Student: What surface of the target does this minibinder cover?

Tutor: A largely hydrophobic, mostly helical face of an Inhibitor of Apoptosis domain-containing protein from Wuchereria bancrofti. All structures and outcomes here are computed by a model, not measured.

Student: Here is the target: MLITLLIAFYLRFYGLFHSVEKLKRYHKDYQNMAAIVDLLNWDAYTEHIFCSNRLKSFTKNAWPHQQSVNLSPEKMAKAGFFFDPDDDNIDGVSCPFCLKSLTGWEDSDDPLVEHAKRKDICYFARLDKDEKEWTVEDFLRLLAQRRASMMV

And the starting binder: SEQTEKDIKEAVKILEEIVKMKGDLEKFLKYLKKLKEMVKREKTQEEKEAFAQEVFERLRKKGVDSPLVPIILIALLVSV

In silico complex, binder last:
Amino acid sequence: MLITLLIAFYLRFYGLFHSVEKLKRYHKDYQNMAAIVDLLNWDAYTEHIFCSNRLKSFTKNAWPHQQSVNLSPEKMAKAGFFFDPDDDNIDGVSCPFCLKSLTGWEDSDDPLVEHAKRKDICYFARLDKDEKEWTVEDFLRLLAQRRASMMV
Amino acid sequence: SEQTEKDIKEAVKILEEIVKMKGDLEKFLKYLKKLKEMVKREKTQEEKEAFAQEVFERLRKKGVDSPLVPIILIALLVSV
Repeated sequence: MLITLLIAFYLRFYGLFHSVEKLKRYHKDYQNMAAIVDLLNWDAYTEHIFCSNRLKSFTKNAWPHQQSVNLSPEKMAKAGFFFDPDDDNIDGVSCPFCLKSLTGWEDSDDPLVEHAKRKDICYFARLDKDEKEWTVEDFLRLLAQRRASMMV
Repeated sequence: SEQTEKDIKEAVKILEEIVKMKGDLEKFLKYLKKLKEMVKREKTQEEKEAFAQEVFERLRKKGVDSPLVPIILIALLVSV
């Protein structure tokens, strides 16, 4: 459906400006096109892409580690997590990009280090770059990660 | 139409800014929404596609060859 439409438009659009190199880049361009389509159809999951909204998920709710030096709302949000608890996991957090959930936090934990353990599968962790310095390409790859994670 | 020409000129300007953009994701999202509204103003699918192709052509003639341009234009066509 979306894949078929993107392929059809991609081939037709690039046919006017034919290049073998452009056709070989189809898979990368598909991911970026799909990411922009997701942005244009904004939903509740896209709000946690931004750090300020992740921060609100901790400060506006009953995050049990509000006073922790290492687990403060600011450090959790900057590490790429939003507060996502359930009955069994009162300190549960999730990444909006790789969808990994973590719980059972201890004050000696470093949330950025914990997220970095996923560098091989989470682009946010691998990018390790301040949000204000993200390029449009960095951002599109983060959204492509999210789309790929949601399909698993 | 006269509105279509105005929109094409503005879309060209917006995409020129997007390809140079760094660290301003809120502005990027605002620009995408604005481009989407421009494409939606065209009546038929053929007119929407013609709009996107004209914007692409003008940017190409200006030497703007970033892959973001066709990627955004195609995503807009699918989203309206």

What about lysine in place of the binder's Leu32, which touches target Ile36 and Leu39, and valine in place of Pro70, which touches target Phe13 and Tyr14?

Tutor: Predicted affinity falls, and the model cannot place the binder reliably. Burying lysine's charge may be costly, though valine could also be responsible.

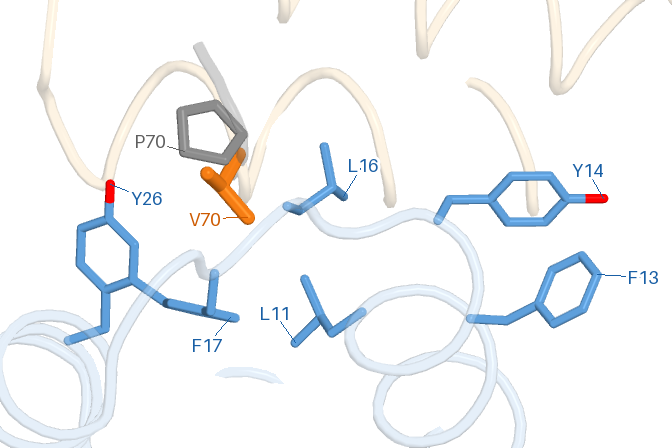
Valine (orange) in place of Pro70 (gray), near target Phe13 and Tyr14 (blue). Only one of the repeated predictions is pictured each time, with dashes for its possible hydrogen bonds; the text goes by what most predictions agree on, which may be fewer bonds.

Student: Tyrosine in place of Phe28, which lies against target Val136 and Phe139, and phenylalanine in place of Arg60, which has no lasting target contact?

Tutor: Predicted affinity is lower, with the pose uncertain. Tyrosine's hydroxyl may lack a partner in that hydrophobic patch.

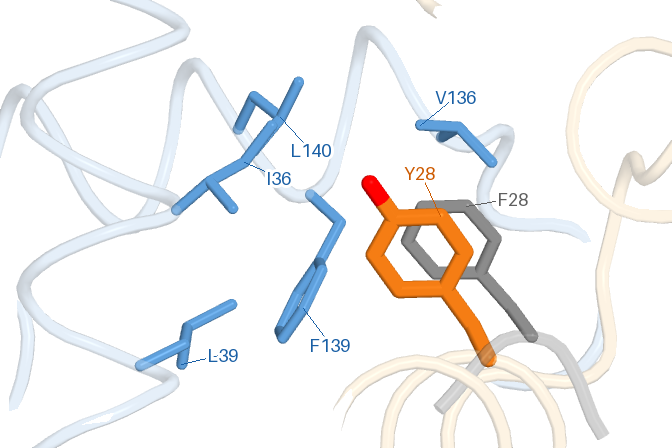
Tyrosine in place of Phe28, near target Val136 and Phe139.

Student: Aspartate in place of Glu49, which touches target Phe9 and salt-bridges to Arg12, and lysine in place of Leu76, which meets target Leu40?

Tutor: A large predicted loss, leaving no dependable pose. The shorter acid may miss Arg12, and lysine probably suits Leu40 poorly.

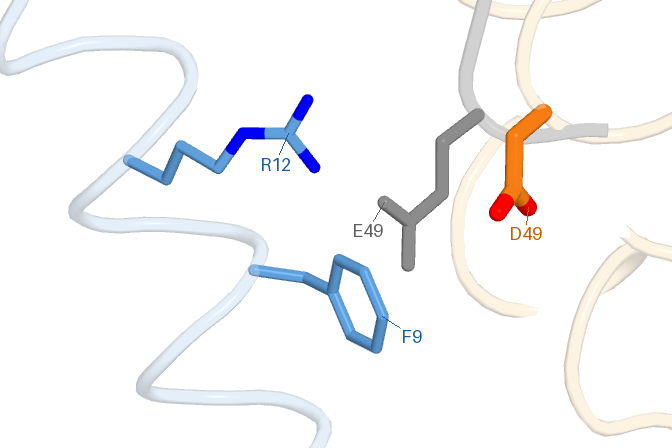
Aspartate in place of Glu49, with target Phe9 and Arg12.

Student: Glutamate in place of Leu25, which nestles among target Phe50, Trp134 and Phe139, and phenylalanine in place of Pro70, by target Phe13 and Tyr14?

Tutor: Predicted affinity decreases sharply, and the binder's placement is unclear. Charge in an aromatic pocket and bulk at position 70 are both plausible causes.

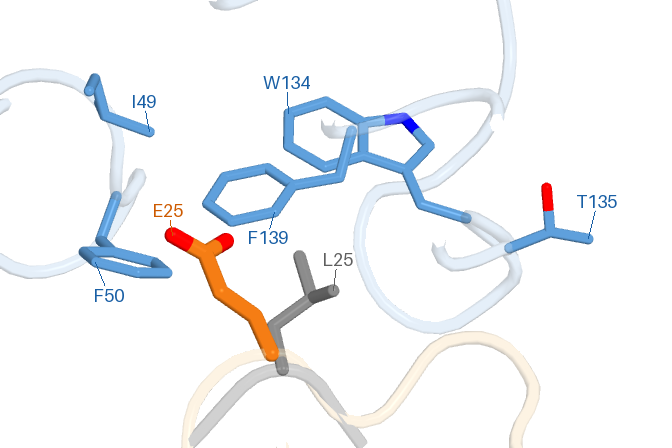
Glutamate in place of Leu25, overlaid on the earlier pose near target Phe50, Trp134 and Phe139.

Student: Tryptophan in place of Gly23, whose backbone hydrogen-bonds to that of target Trp134, and phenylalanine in place of Ile74, which contacts target Phe9, Tyr10, Phe13 and Met33?

Tutor: This variant is less likely to bind, by the model, and has no trustworthy pose. The loop may need glycine's flexibility, although the pairing leaves that open.

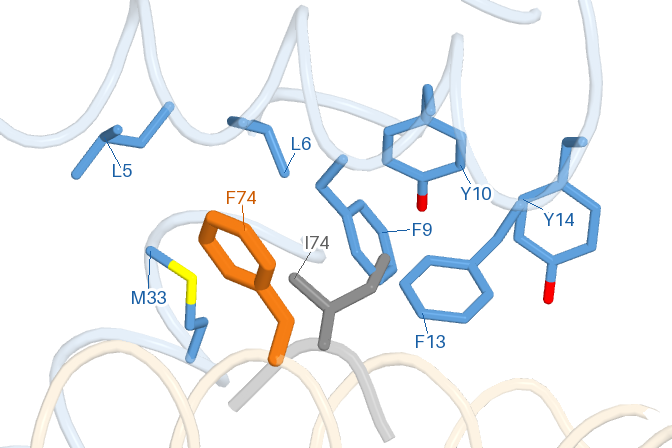
Phenylalanine in place of Ile74, among target Phe9, Tyr10, Phe13 and Met33.

Student: Tyrosine in place of Met21, which grazes target Val136, and tryptophan in place of Ser79, which rests on target Leu40?

Tutor: Predicted affinity is lower. Both contacts persist, and Trp79 adds a hydrogen bond to target Asn41, so the contacts don't explain the loss.

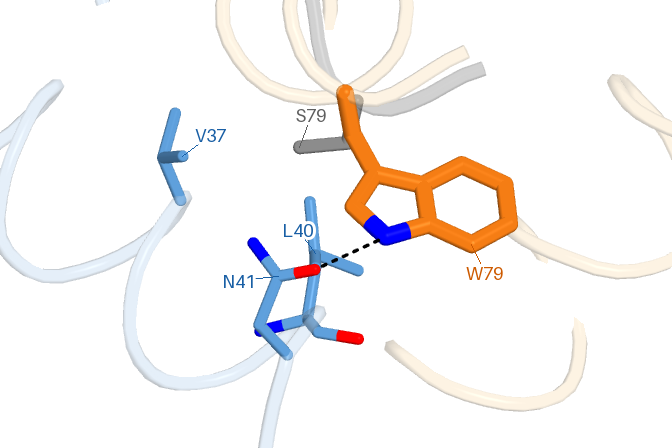
Tryptophan in place of Ser79, beside target Leu40 and Asn41.

Student: Isoleucine in place of Leu68, on target Val136, and serine in place of Ala75, on target Met33 and Ile36?

Tutor: Predicted affinity hardly moves. Ile68 keeps Val136, while Ser75 keeps Ile36 and hydrogen-bonds to Met33's backbone, which probably accommodates its hydroxyl.

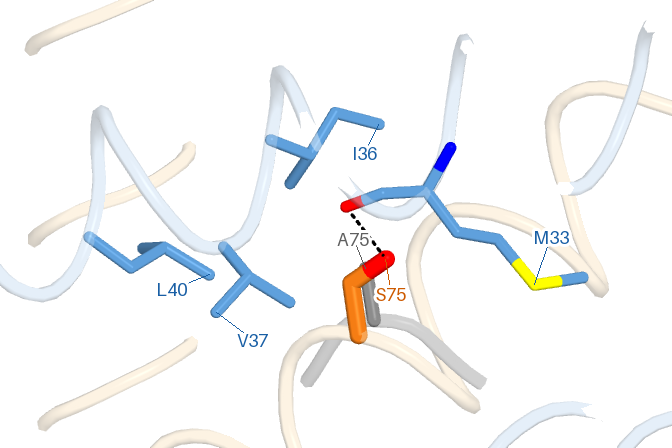
Serine in place of Ala75, near target Met33 and Ile36.

Student: Methionine in place of both Leu29, which touches target Leu39 and Phe50, and Leu77, which touches target Phe9?

Tutor: There is no clear predicted change. Met29 loses Phe50 but holds Leu39, and Met77 stays on Phe9. A flexible hydrophobic chain seems an adequate substitute.

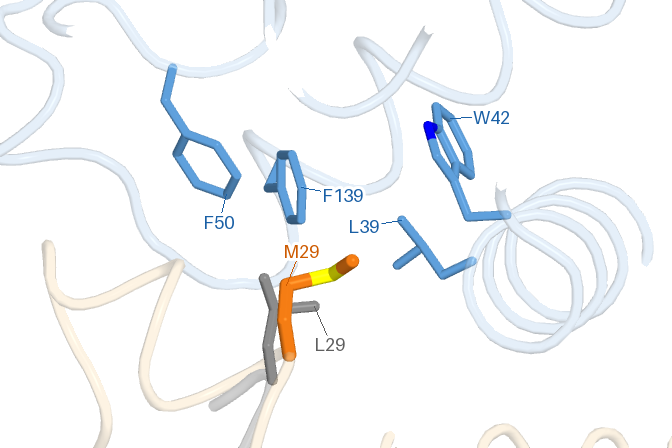
Methionine in place of Leu29, near target Leu39 and Phe50.

Student: Tyrosine in place of both Phe28, on target Val136 and Phe139, and Leu68, also on Val136?

Tutor: Predicted affinity decreases, without a reliable pose. Both variants with Tyr28 lose ground, which casts suspicion on its hydroxyl without isolating it.

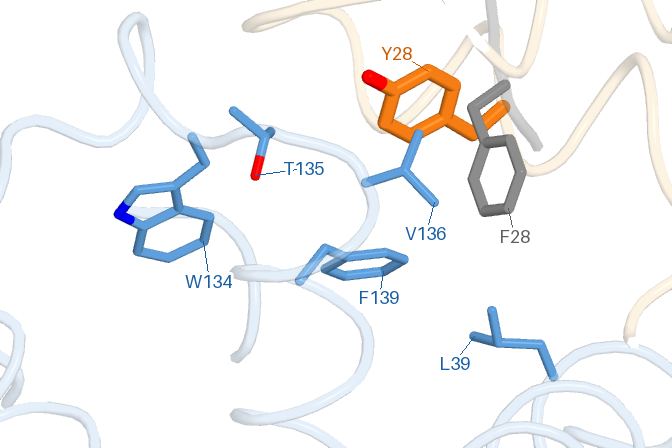
Tyrosine in place of Phe28, beside target Leu39, Val136 and Phe139.

Student: Arginine in place of Lys22, which touches target Thr135, and isoleucine in place of Phe28, on target Val136 and Phe139?

Tutor: Predicted affinity is about the same. Arg22 sits near the like charge of target Lys129, and Ile28 only brushes Val136. The contacts don't show why this is tolerated.

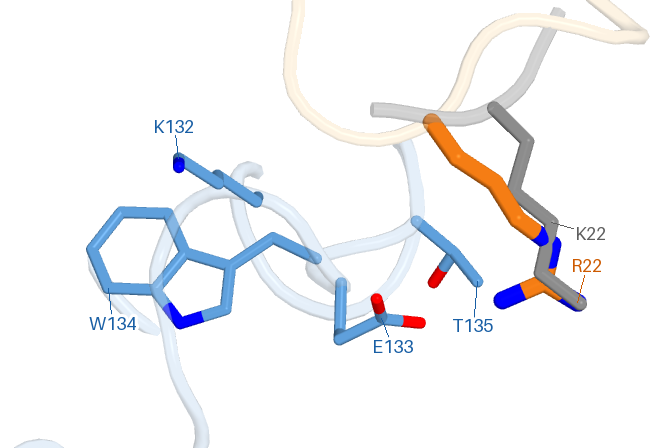
Arginine in place of Lys22, near target Glu133 and Thr135.

Student: Glutamate in place of Leu68, on target Val136, and tyrosine in place of Ile74, on target Phe9, Tyr10, Phe13 and Met33?

Tutor: Predicted affinity holds level. Glu68 has no stable target contact, and Tyr74 touches Leu5, Phe9 and Met33. Apparently position 68's contact is dispensable, and position 74 can hold a ring.

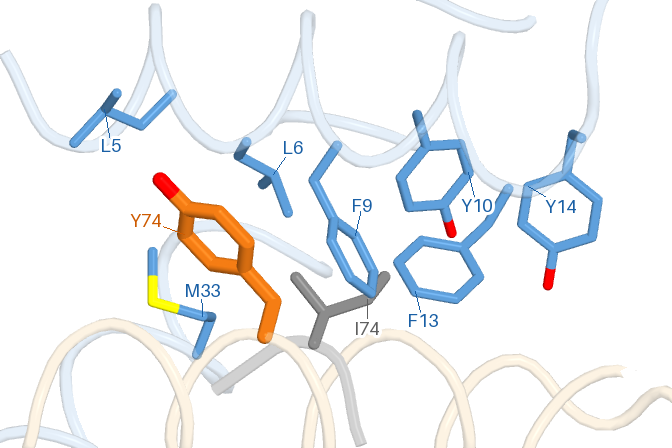
Tyrosine in place of Ile74, near target Leu5, Phe9 and Met33.

Student: Tyrosine in place of Gln45, which skims target Phe9, and alanine in place of Arg60, which makes no consistent target contact?

Tutor: Neither a predicted gain nor a loss. Tyr45 settles against Phe9 and Ala60 stays clear, suggesting both are peripheral.

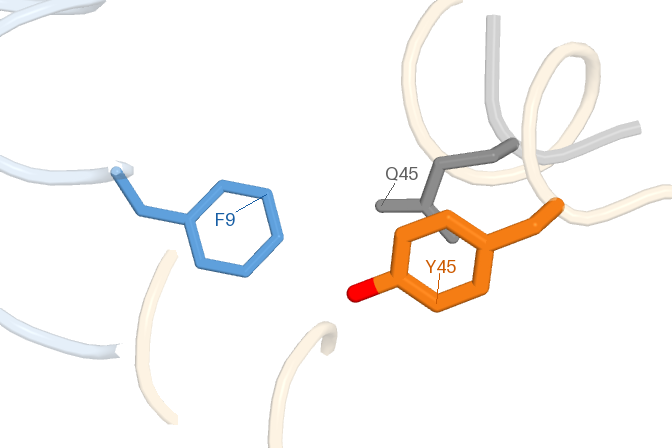
Tyrosine in place of Gln45, beside target Phe9.

Student: Tyrosine in place of Ala52, which just reaches target Phe13, and leucine in place of Ile74, on target Phe9, Tyr10, Phe13 and Met33?

Tutor: Predicted affinity is essentially unchanged. Tyr52 finds no lasting partner, and Leu74 keeps isoleucine's contacts, probably because their size and chemistry match.

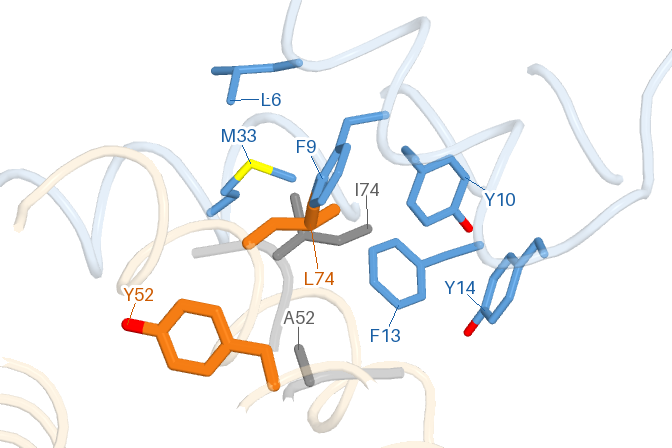
Leucine in place of Ile74 and tyrosine in place of Ala52, near target Phe9, Tyr10 and Phe13.

Student: Phenylalanine in place of Leu29, on target Leu39 and Phe50, and tyrosine in place of Leu68, on target Val136?

Tutor: The variant is about as likely to bind, by the model. Phe29 retains only Leu39, while Tyr68 touches Val136 and Leu140. Tolerance of Tyr68 here points further toward Tyr28 as the earlier problem.

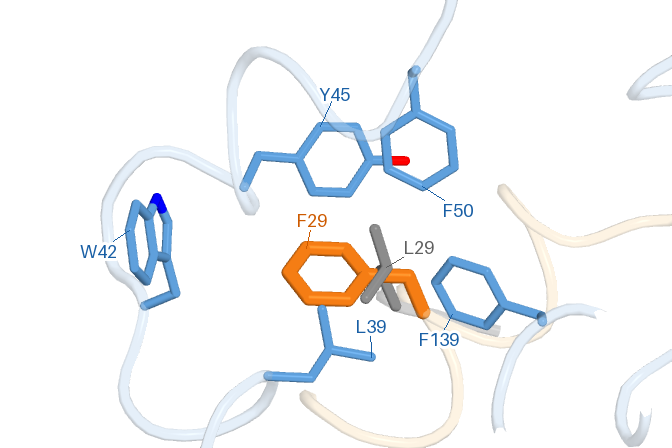
Phenylalanine in place of Leu29, near target Leu39 and Phe50.

Student: Glutamine in place of Leu32, on target Ile36 and Leu39, and tryptophan in place of Gln53, on target Phe13?

Tutor: Predicted affinity falls, and the pose becomes uncertain. As with lysine, polarity at position 32 may be unwelcome, though tryptophan could also crowd Phe13.

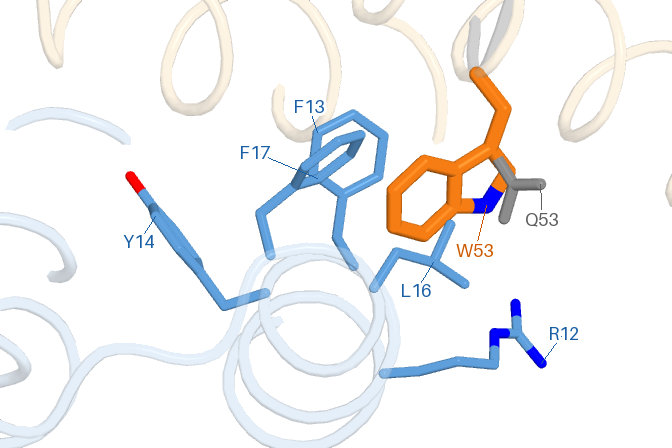
Tryptophan in place of Gln53, overlaid on the earlier pose near target Phe13.

Student: Isoleucine in place of Leu25, among target Phe50, Trp134 and Phe139, and serine in place of Ile71, against target Asp29, Asn32 and Met33?

Tutor: Predicted affinity rises greatly, and this replaces the starting design as the running best. Ile25 touches Phe50, Val136 and Phe139, while Ser71 only brushes its neighbours. Binder Gly23's hydrogen bond and Leu68's contact disappear. Serine may suit polar Asp29 and Asn32 better, but neither mutation can take sole credit.

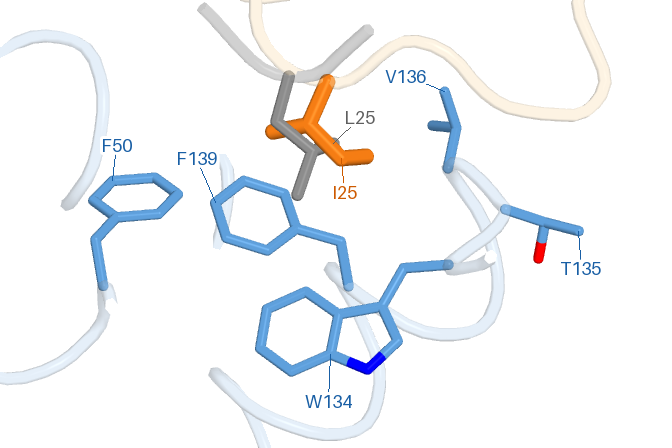
Isoleucine in place of Leu25, near target Phe50, Val136 and Phe139.

Student: On that running best, valine in place of Phe28, on target Val136 and Phe139, and glutamate in place of Gln45, which grazes target Phe9?

Tutor: A predicted loss, even though Gly23's hydrogen bond returns. Val28 scarcely reaches Val136, and Glu45 skims Phe9 and Arg12. Valine may underfill the site, but isoleucine was tolerated with similarly little contact, so glutamate could matter too.

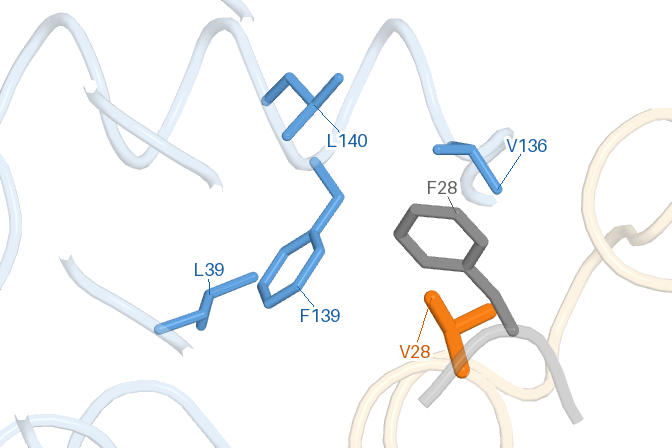
Valine in place of Phe28, near target Val136 and Phe139.

Student: Proline in place of Ile25, on target Phe50, Val136 and Phe139, and alanine in place of Ile74, now on target Tyr10, Phe13, Tyr14 and Met33?

Tutor: Predicted affinity increases, making this the running best. Pro25 contacts Phe50, Glu131, Trp134 and Phe139, and Ala74 touches Phe9 and Tyr10. Binder Gly23 regains its hydrogen bond, while Glu26 meets target Phe50 and hydrogen-bonds to Ser52. Proline may steady the start of its helix, and alanine may allow a closer fit; their contributions aren't separated.

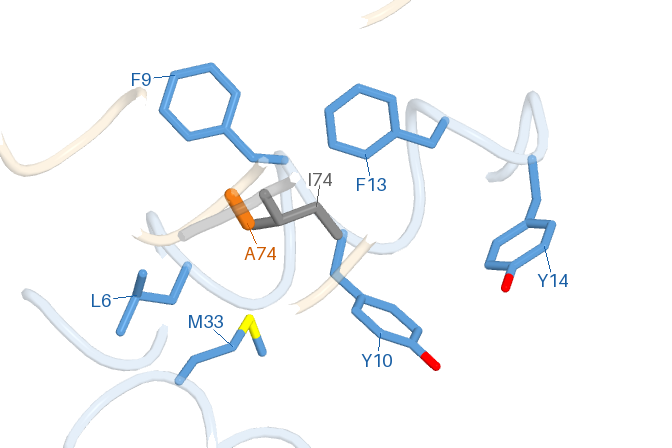
Alanine in place of Ile74, near target Phe9 and Tyr10.

Student: Which design is best overall?

Tutor: The one carrying Pro25, Ser71 and Ala74, with a confidently modelled interface and far higher predicted affinity than the start: SEQTEKDIKEAVKILEEIVKMKGDPEKFLKYLKKLKEMVKREKTQEEKEAFAQEVFERLRKKGVDSPLVPSILAALLVSV

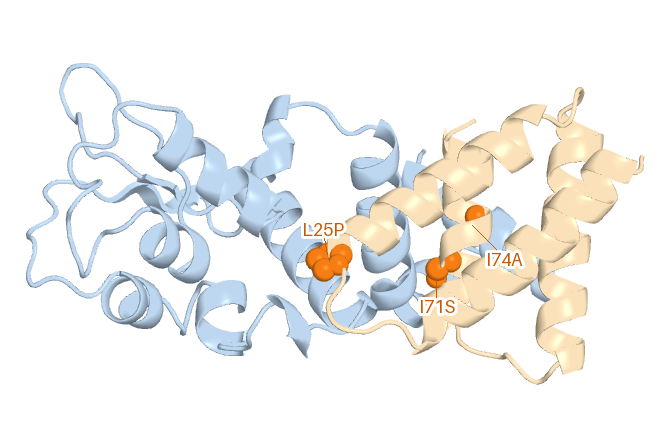
The final complex, with target pale blue, binder pale orange and changed side chains as orange spheres.

Student: So what does this target want from a binder?

Tutor: The predictions favor hydrophobic cover across three patches. Binder Pro25, Phe28 and Leu29 cover the region around target Phe50, Trp134 and Phe139. Binder Leu32, Ile72 and Leu76 meet target Ile36, Leu39 and Leu40. Binder Phe56, Pro70, Ala74, Leu77 and Val78 line the target's helix bearing Phe9, Tyr10 and Phe13.

They also favor a compact nonpolar residue at binder position 25 together with small ones at 71 and 74, keeping Gly23 for the backbone bond to target Trp134 and Glu49 for the salt bridge to Arg12. Position 68 seems permissive. Since the mutations come in pairs, the cautions are tentative: avoid charge at 25 and 76, polar side chains at 32, tyrosine at 28, replacing Pro70, and tryptophan at 23, 53 or 79.